Stepwise mutation of a nanobody directed at an AsnC/Lrp protein

The target was the transcription regulator AsnC/Lrp ligand binding domain-containing protein, with the sequence: MNKVARGKRRWVGLTLVSETSSRSDCEEIFAELLRGIEWKLYDFVVEDGGLIKAIVRVGLSDWEEAIGRLNSHEFCETVTTSGKIRLVRGRLGISRPPRRS

The starting nanobody binder, numbered sequentially along its chain, was: QVQLVESGGGLVQAGGSLRLSCAASGRTSDIYVTGWYRQAPGKQRELVAAINTRGSTLYGDFVKGRFTISRGNAKNTVYLQMNSLSVEDTAVYYCAAIALRRTSSGSVTATGFVYWGQGTQVTVSS

Predicted complex (target, then binder):
Amino acid sequence: MNKVARGKRRWVGLTLVSETSSRSDCEEIFAELLRGIEWKLYDFVVEDGGLIKAIVRVGLSDWEEAIGRLNSHEFCETVTTSGKIRLVRGRLGISRPPRRS
Amino acid sequence: QVQLVESGGGLVQAGGSLRLSCAASGRTSDIYVTGWYRQAPGKQRELVAAINTRGSTLYGDFVKGRFTISRGNAKNTVYLQMNSLSVEDTAVYYCAAIALRRTSSGSVTATGFVYWGQGTQVTVSS
Repeated sequence: MNKVARGKRRWVGLTLVSETSSRSDCEEIFAELLRGIEWKLYDFVVEDGGLIKAIVRVGLSDWEEAIGRLNSHEFCETVTTSGKIRLVRGRLGISRPPRRS
Repeated sequence: QVQLVESGGGLVQAGGSLRLSCAASGRTSDIYVTGWYRQAPGKQRELVAAINTRGSTLYGDFVKGRFTISRGNAKNTVYLQMNSLSVEDTAVYYCAAIALRRTSSGSVTATGFVYWGQGTQVTVSS
């Protein structure tokens, strides 16, 4: 399995309105939209009322195509992209839980 | 800022109909989805219907064709037509709007914001 090398990846922050708010159902939506693109779901947050905020990692060479495919879903909106997931989290208003070690 | 005001709630007998209205004001050009959510006592808020700027709609499974979301002529008003109401539809109905801001390149510089109305009570009597 090919992994996107560090520094050759983009994190895409998005919102989704969906009749389902389960992580697995939303992963199926993303899998269909991003068929043929290597991707991975990182953050998945369901806010009050069921609004989903999520972060998807894609390869740097795929990110513009990935944006177009994600936005083709009529209730999915890509809101920000960055090479640094911390910037995407901040822009989406997602608080990262403290690590426990 | 966006403000949302719901109206049209009330008491109705089972089998009856109600039409809810949601009027948006403020920076309404930033809104890309408007929707209706409901919350019955002791239950979680759930999606009833949503409409995007192109007129596409999405409904919660429980709607089963009984409700219709639409946009008014003024574009800042969204309606929920509720037909064939049953006691299970009793809830507070909230209008919600999701608003975004974009850079010149099309990327959003601020997170999507959900704005909520104060809610309107719908009570269905048997």

All structures and binding effects described here were predicted, and none was measured.

The first step introduced I98G and L100P into the binder's CDR3, and the variant scored below the starting design. Ile98 had rested against target Leu51, and Leu100 against target Glu77 and Val79. Neither replacement held a steady contact, although binder Phe113 now reached target Val17 and Leu51. Glycine has no side chain and proline restricts the backbone, so lost packing or an altered loop shape could have been responsible. The starting sequence remained the working design.

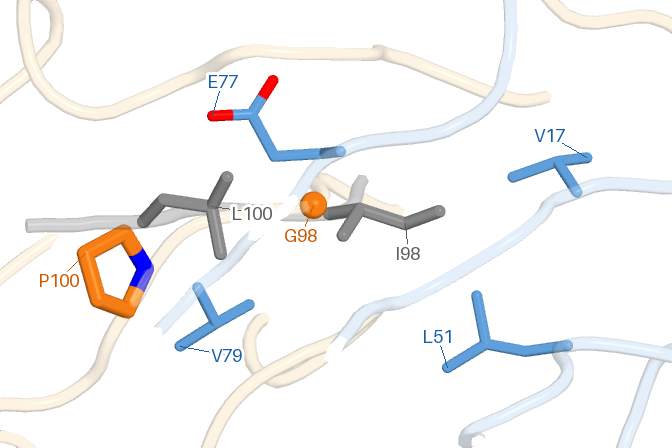
I98G and L100P near target Val17, Leu51, Glu77 and Val79, with old side chains in gray, new ones in orange and target residues in blue. Only one of the repeated predictions is pictured each time, with dashes for its possible hydrogen bonds; the text goes by what most predictions agree on, which may be fewer bonds.

Next, V33E in CDR1 and N52Y in CDR2 together scored far below the working design. Both original residues had lain against target Phe75, and Asn52 had also hydrogen bonded to the backbone of target Glu74. The variant could not be placed on the target with confidence. A charge beside the aromatic ring, or a bulky tyrosine in place of a small amide, may have disrupted this patch.

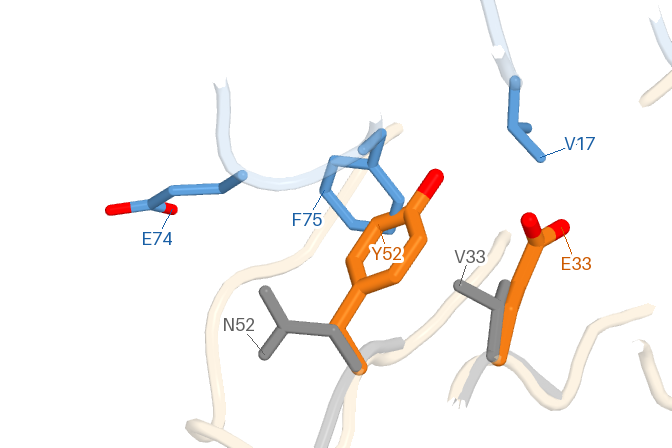
V33E and N52Y, laid onto the earlier design's pose, beside target Val17, Glu74 and Phe75.

With T57M in CDR2 and L100K in CDR3, the binder scored about level with the working design, which was retained. Binder position 57 only grazed target Phe75 with either side chain. Lys100 gave up the leucine's contacts with target Glu77 and Val79, while the backbone of binder Gly112 gained a hydrogen bond to target Lys53. Either the packing at position 100 was dispensable here or other changes offset its loss.

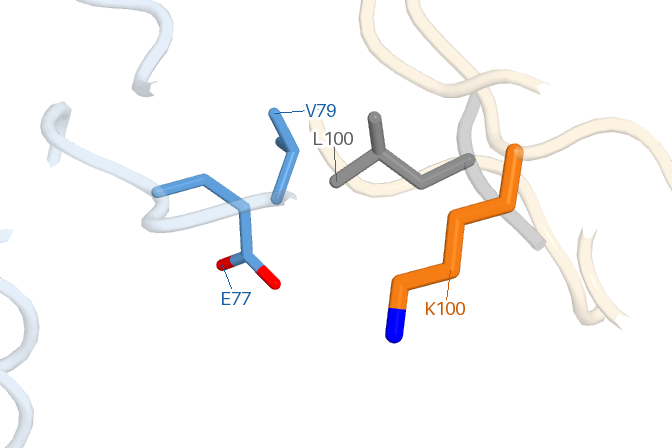
L100K shown with target Glu77 and Val79.

The fourth step, S56R in CDR2 with T109V in CDR3, also scored about the same and was not carried forward. Ser56 had hydrogen bonded to target Glu74, and arginine formed a salt bridge there instead, apparently trading one polar interaction for another of similar value. Binder position 109 had no lasting contact before or after.

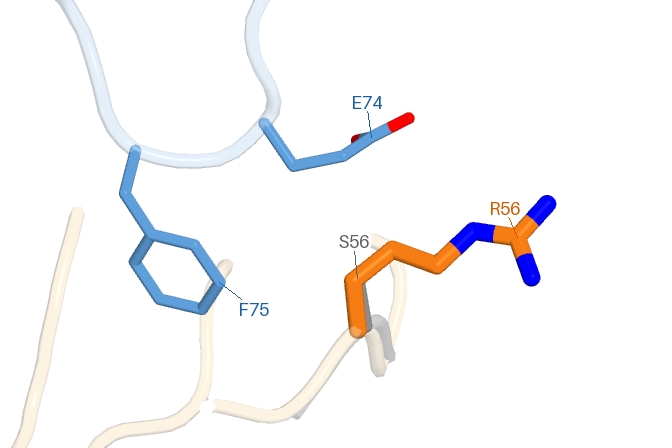
S56R beside target Glu74 and Phe75.

Pairing L58K in CDR2 with S107V in CDR3 gave a variant that scored below the working design. Lys58 kept the leucine's contacts with target Val17, Ser18 and Phe75 and added a salt bridge to target Glu19, whereas binder position 107 never engaged the target steadily. The contacts alone did not explain the decline. Possibly a charge beside valine and phenylalanine cost more than the salt bridge returned.

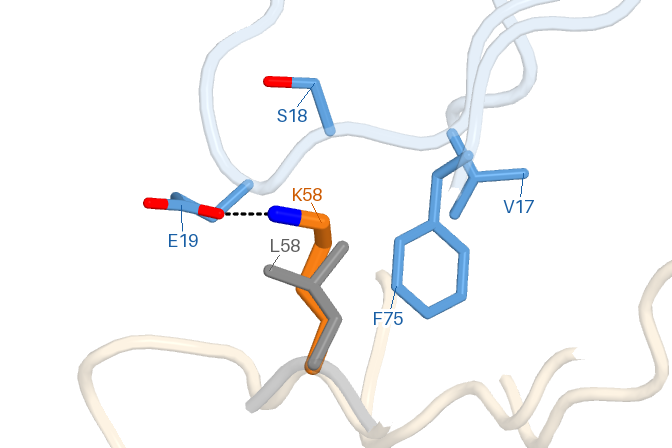
L58K among target Val17, Ser18, Glu19 and Phe75.

In the sixth step, the CDR3 mutations I98L and G112F scored above the working design. Leu98 preserved the contact with target Leu51. Gly112 had only brushed target Thr15 and Lys53, but the phenylalanine settled against both and against Leu51. Elsewhere, binder Arg54 gained a salt bridge to target Glu74. The ring plausibly helped by covering strand surface that glycine had left open, though neither mutation was tested alone. Both entered the working design.

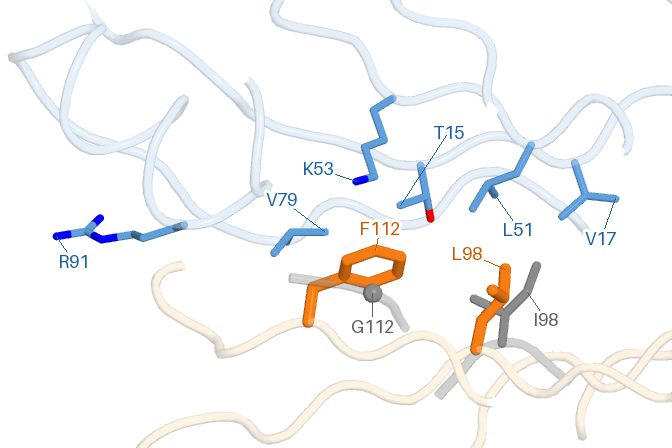
I98L and G112F with target Thr15, Val17, Leu51, Lys53, Val79 and Arg91.

Adding T109I and V114D, both in CDR3, produced a binder that scored above this new working design and replaced it. Thr109 had made only glancing contact with target Val79, Thr80 and Arg91, whereas isoleucine lay against Arg91, whose long side chain offers some nonpolar surface. Asp114 lost the valine's marginal contact with target Leu51. Binder Thr111 also met Arg91, binder Phe112 formed a backbone-to-backbone hydrogen bond with it, and binder framework Arg45 reached target Asp48. The gain may therefore have come from a closer fit of the loop against the helix carrying Arg91.

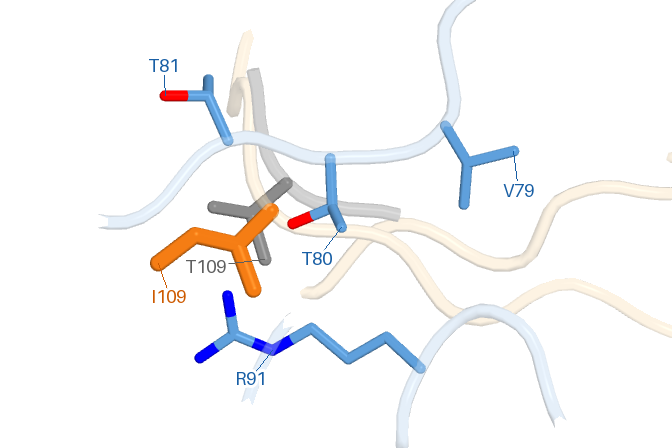
T109I near target Val79, Thr80, Thr81 and Arg91.

The eighth step made the CDR3 mutations L100I and T111W, which scored above the working design and were both kept. Ile100 retained target Glu77 and Val79 as partners, and Trp111, like the threonine, leaned on target Arg91. Elsewhere, binder Arg45, Ala50 and Ala110 lost their packing with target Asp48, Phe75 and Val79, respectively, so the contacts offered no clear explanation. A broad indole ring can cover an arginine more fully than threonine can, which may have contributed.

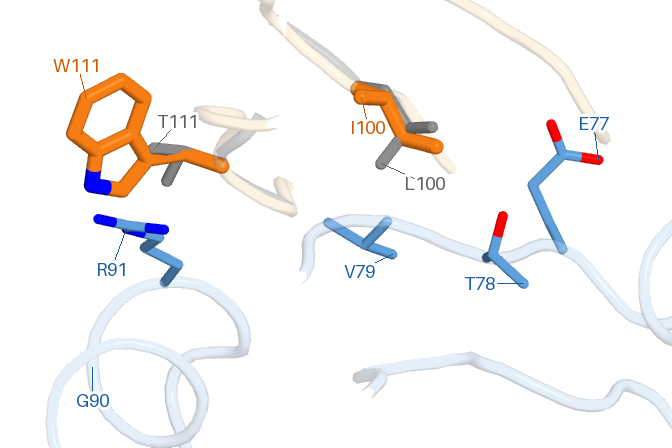
L100I and T111W with target Glu77, Thr78, Val79, Gly90 and Arg91.

Two acidic CDR3 mutations, V108D and F112E, then scored far below the working design. Phe112 had by now been in contact with target Thr15, Leu51, Lys53, Val79 and Leu92. Glutamate stayed against Thr15 and formed a salt bridge with Lys53, but lost the hydrophobic partners and the backbone bond to target Arg91. Asp108 likewise exchanged packing against target Trp63 for a salt bridge with target Arg10, and binder Arg45 lost its backbone bond to target Gly49. Charge pairing seemed a poor substitute for nonpolar contact here.

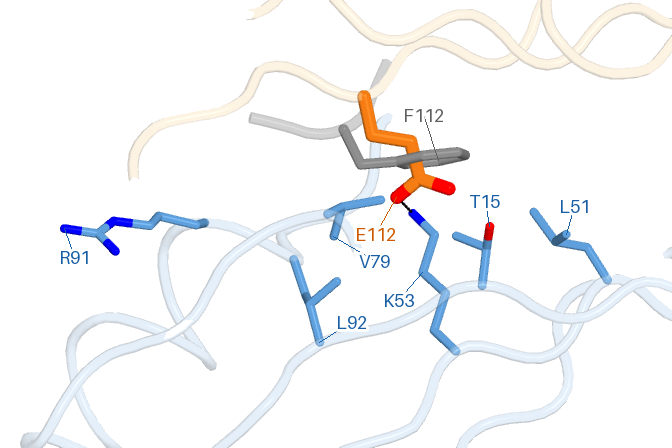
F112E among target Thr15, Leu51, Lys53, Val79, Arg91 and Leu92.

The tenth step combined L58K with F112N and also scored far below the working design. No reliable binding mode emerged. Binder Leu58 had covered target Val17, Ser18, Glu19 and Phe75, and binder Phe112 the patch around target Leu51, so two hydrophobic contact residues became polar at once. Since L58K had still allowed a defined complex in an earlier background, losing the ring probably added to the damage.

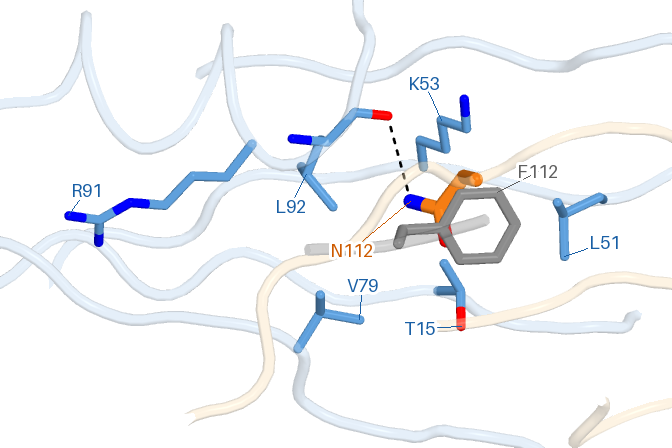
F112N shown with target Thr15, Leu51, Lys53, Val79, Arg91 and Leu92.

A variant carrying S56D and I109N scored on a par with the working design, which stayed unchanged. Asp56 remained against target Glu74 and Phe75, but replaced the serine's hydrogen bond with a like charge near Glu74, and binder Asn52 also lost a hydrogen bond to that glutamate. Asn109 hydrogen bonded to target Arg91 where isoleucine had made nonpolar contact. Both positions appeared tolerant, although opposing effects could have cancelled.

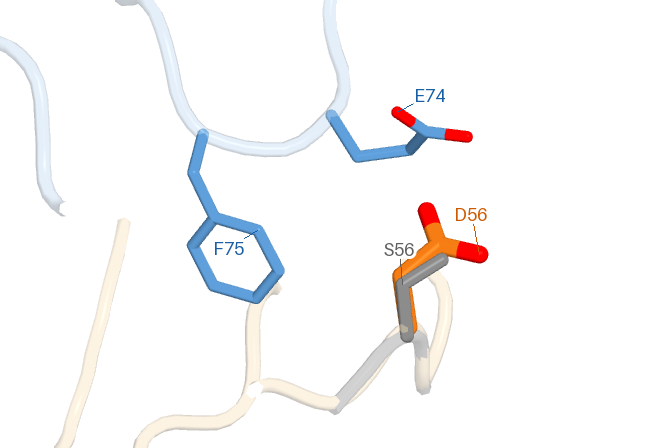
S56D next to target Glu74 and Phe75.

In the twelfth step, S56T with I100P scored far below the working design. The predicted placement was too uncertain to show what became of the contacts of Ser56 with target Glu74 and Phe75, or of Ile100 with target Glu77 and Val79. Proline was the likelier cause, because position 56 had accepted arginine and aspartate, and both variants with Pro100 had declined. As Lys100 had shed the same packing without a net penalty, distortion of the CDR3 backbone was a reasonable inference.

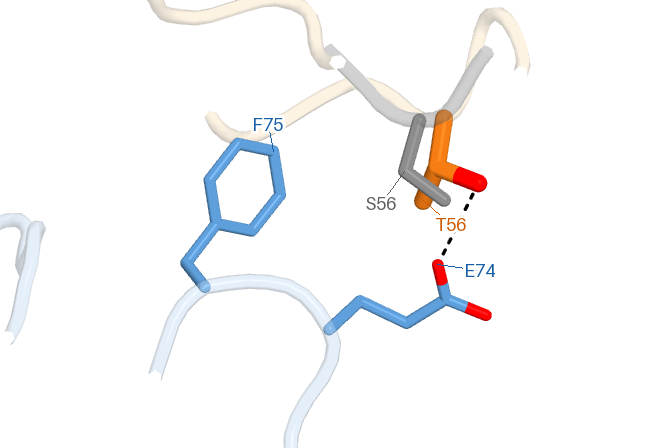
S56T shown with target Glu74 and Phe75.

When S56R was paired with W111I, the result scored far below the working design. Arg56 still touched target Glu74 and Phe75, but had neither the serine's hydrogen bond nor the salt bridge seen earlier. Ile111 lost the tryptophan's hold on target Arg91, and neighbouring binder Phe112 lost both its backbone bond to Arg91 and its contact with target Leu92. A salt bridge gained between binder Arg102 and target Glu77 did not compensate. Given the earlier tolerance of S56R, this suggested that Trp111 helped to seat the loop against the target helix.

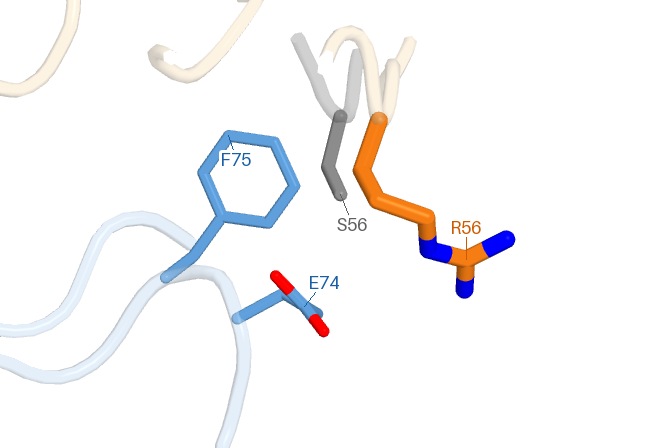
S56R near target Glu74 and Phe75.

The CDR3 mutations L98Y and F112Y scored about even with the working design and were not adopted. Tyr112 reproduced all of the phenylalanine's contacts, consistent with an aromatic ring being the useful feature. Tyr98 kept target Leu51 and extended to target Val17. Binder Ala50 regained target Phe75 while binder Arg45 lost its backbone bond to target Gly49, so small gains and losses may have balanced.

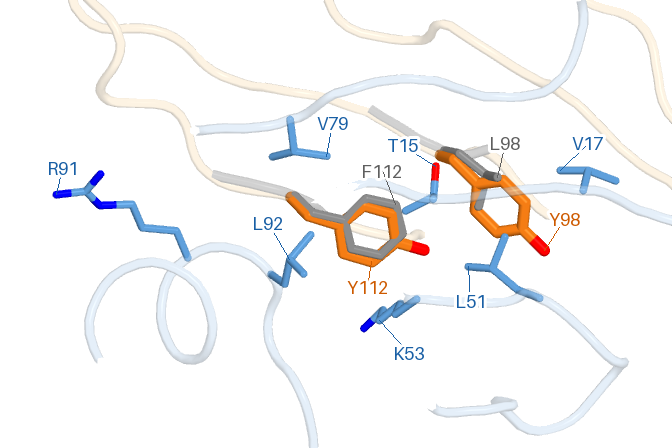
L98Y and F112Y with target Thr15, Val17, Leu51, Lys53, Val79, Arg91 and Leu92.

The fifteenth step, L58S in CDR2 with R102Q in CDR3, scored far below the working design and yielded no trustworthy complex. Arg102 had only skimmed target Thr78 and Val79, whereas Leu58 had spanned target Val17, Ser18, Glu19 and Phe75. A small, polar serine probably could not cover that surface, in keeping with the declines that accompanied lysine at this position, although a contribution from R102Q could not be excluded.

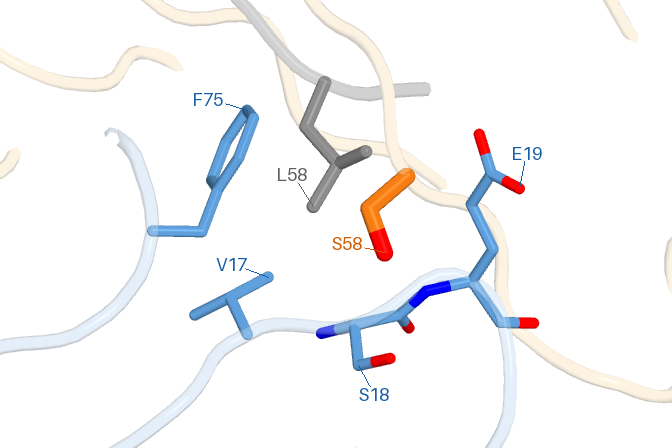
L58S among target Val17, Ser18, Glu19 and Phe75.

With A110G and F112V in CDR3, the binder scored far below the working design. Val112 kept target Thr15, Val79 and Leu92 and the backbone bond to target Arg91, but no longer reached target Leu51 or Lys53. Gly110 formed a backbone hydrogen bond to target Thr80, which alanine had only lightly touched. Binder Ala50 and Arg102 also gained contacts, while binder Arg45 lost its backbone bond to target Gly49. Hydrophobicity without the ring's reach seemed insufficient at position 112, though added flexibility from glycine may also have mattered.

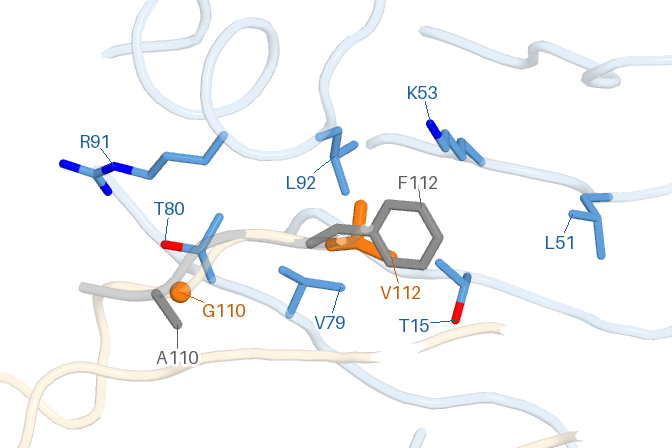
A110G and F112V with target Thr15, Leu51, Lys53, Val79, Thr80, Arg91 and Leu92.

The best design was thus the product of the eighth step, carrying I98L, L100I, T109I, T111W, G112F and V114D. It scored far above the starting design, and its interface was predicted with confidence.

Its sequence was: QVQLVESGGGLVQAGGSLRLSCAASGRTSDIYVTGWYRQAPGKQRELVAAINTRGSTLYGDFVKGRFTISRGNAKNTVYLQMNSLSVEDTAVYYCAALAIRRTSSGSVIAWFFDYWGQGTQVTVSS

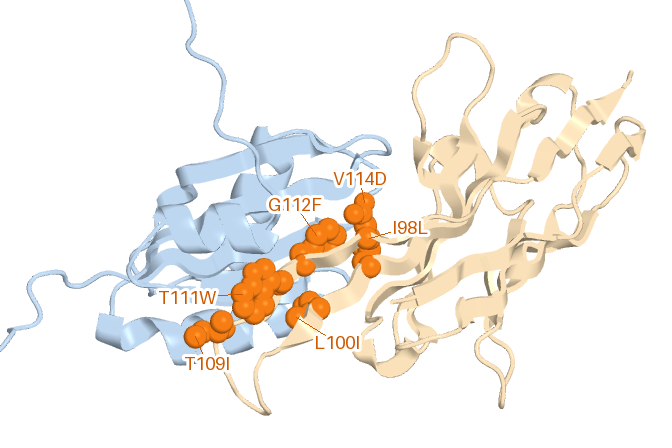
The whole final complex, with the target in pale blue, the binder in pale orange and side chains that differ from the start as orange spheres.

Overall, the predictions favored nonpolar coverage of the target's strands and the helix bearing Arg91, though the pairing of mutations left each positional preference an inference. In the binder's CDR3 they favored phenylalanine or tyrosine at 112, spanning target Thr15, Leu51, Lys53, Val79 and Leu92, and tryptophan at 111 against target Arg91. Leucine or tyrosine suited position 98 beside target Leu51, and isoleucine suited position 100 beside target Glu77 and Val79. Binder Val108 added contact with target Trp63 and backbone bonds to target Thr80 and Thr81. Around target Phe75, the favored binder kept hydrophobic Leu58 and Val33, with Asn52 hydrogen bonding to target Glu74. Binder positions 56 and 109 appeared more permissive. The predictions disfavored proline at 100, smaller or charged residues at 112, polar residues at 58, loss of the indole at 111, and V33E together with N52Y. New salt bridges did not rescue the predicted binding of variants that had given up Leu58, Trp111 or the ring at 112.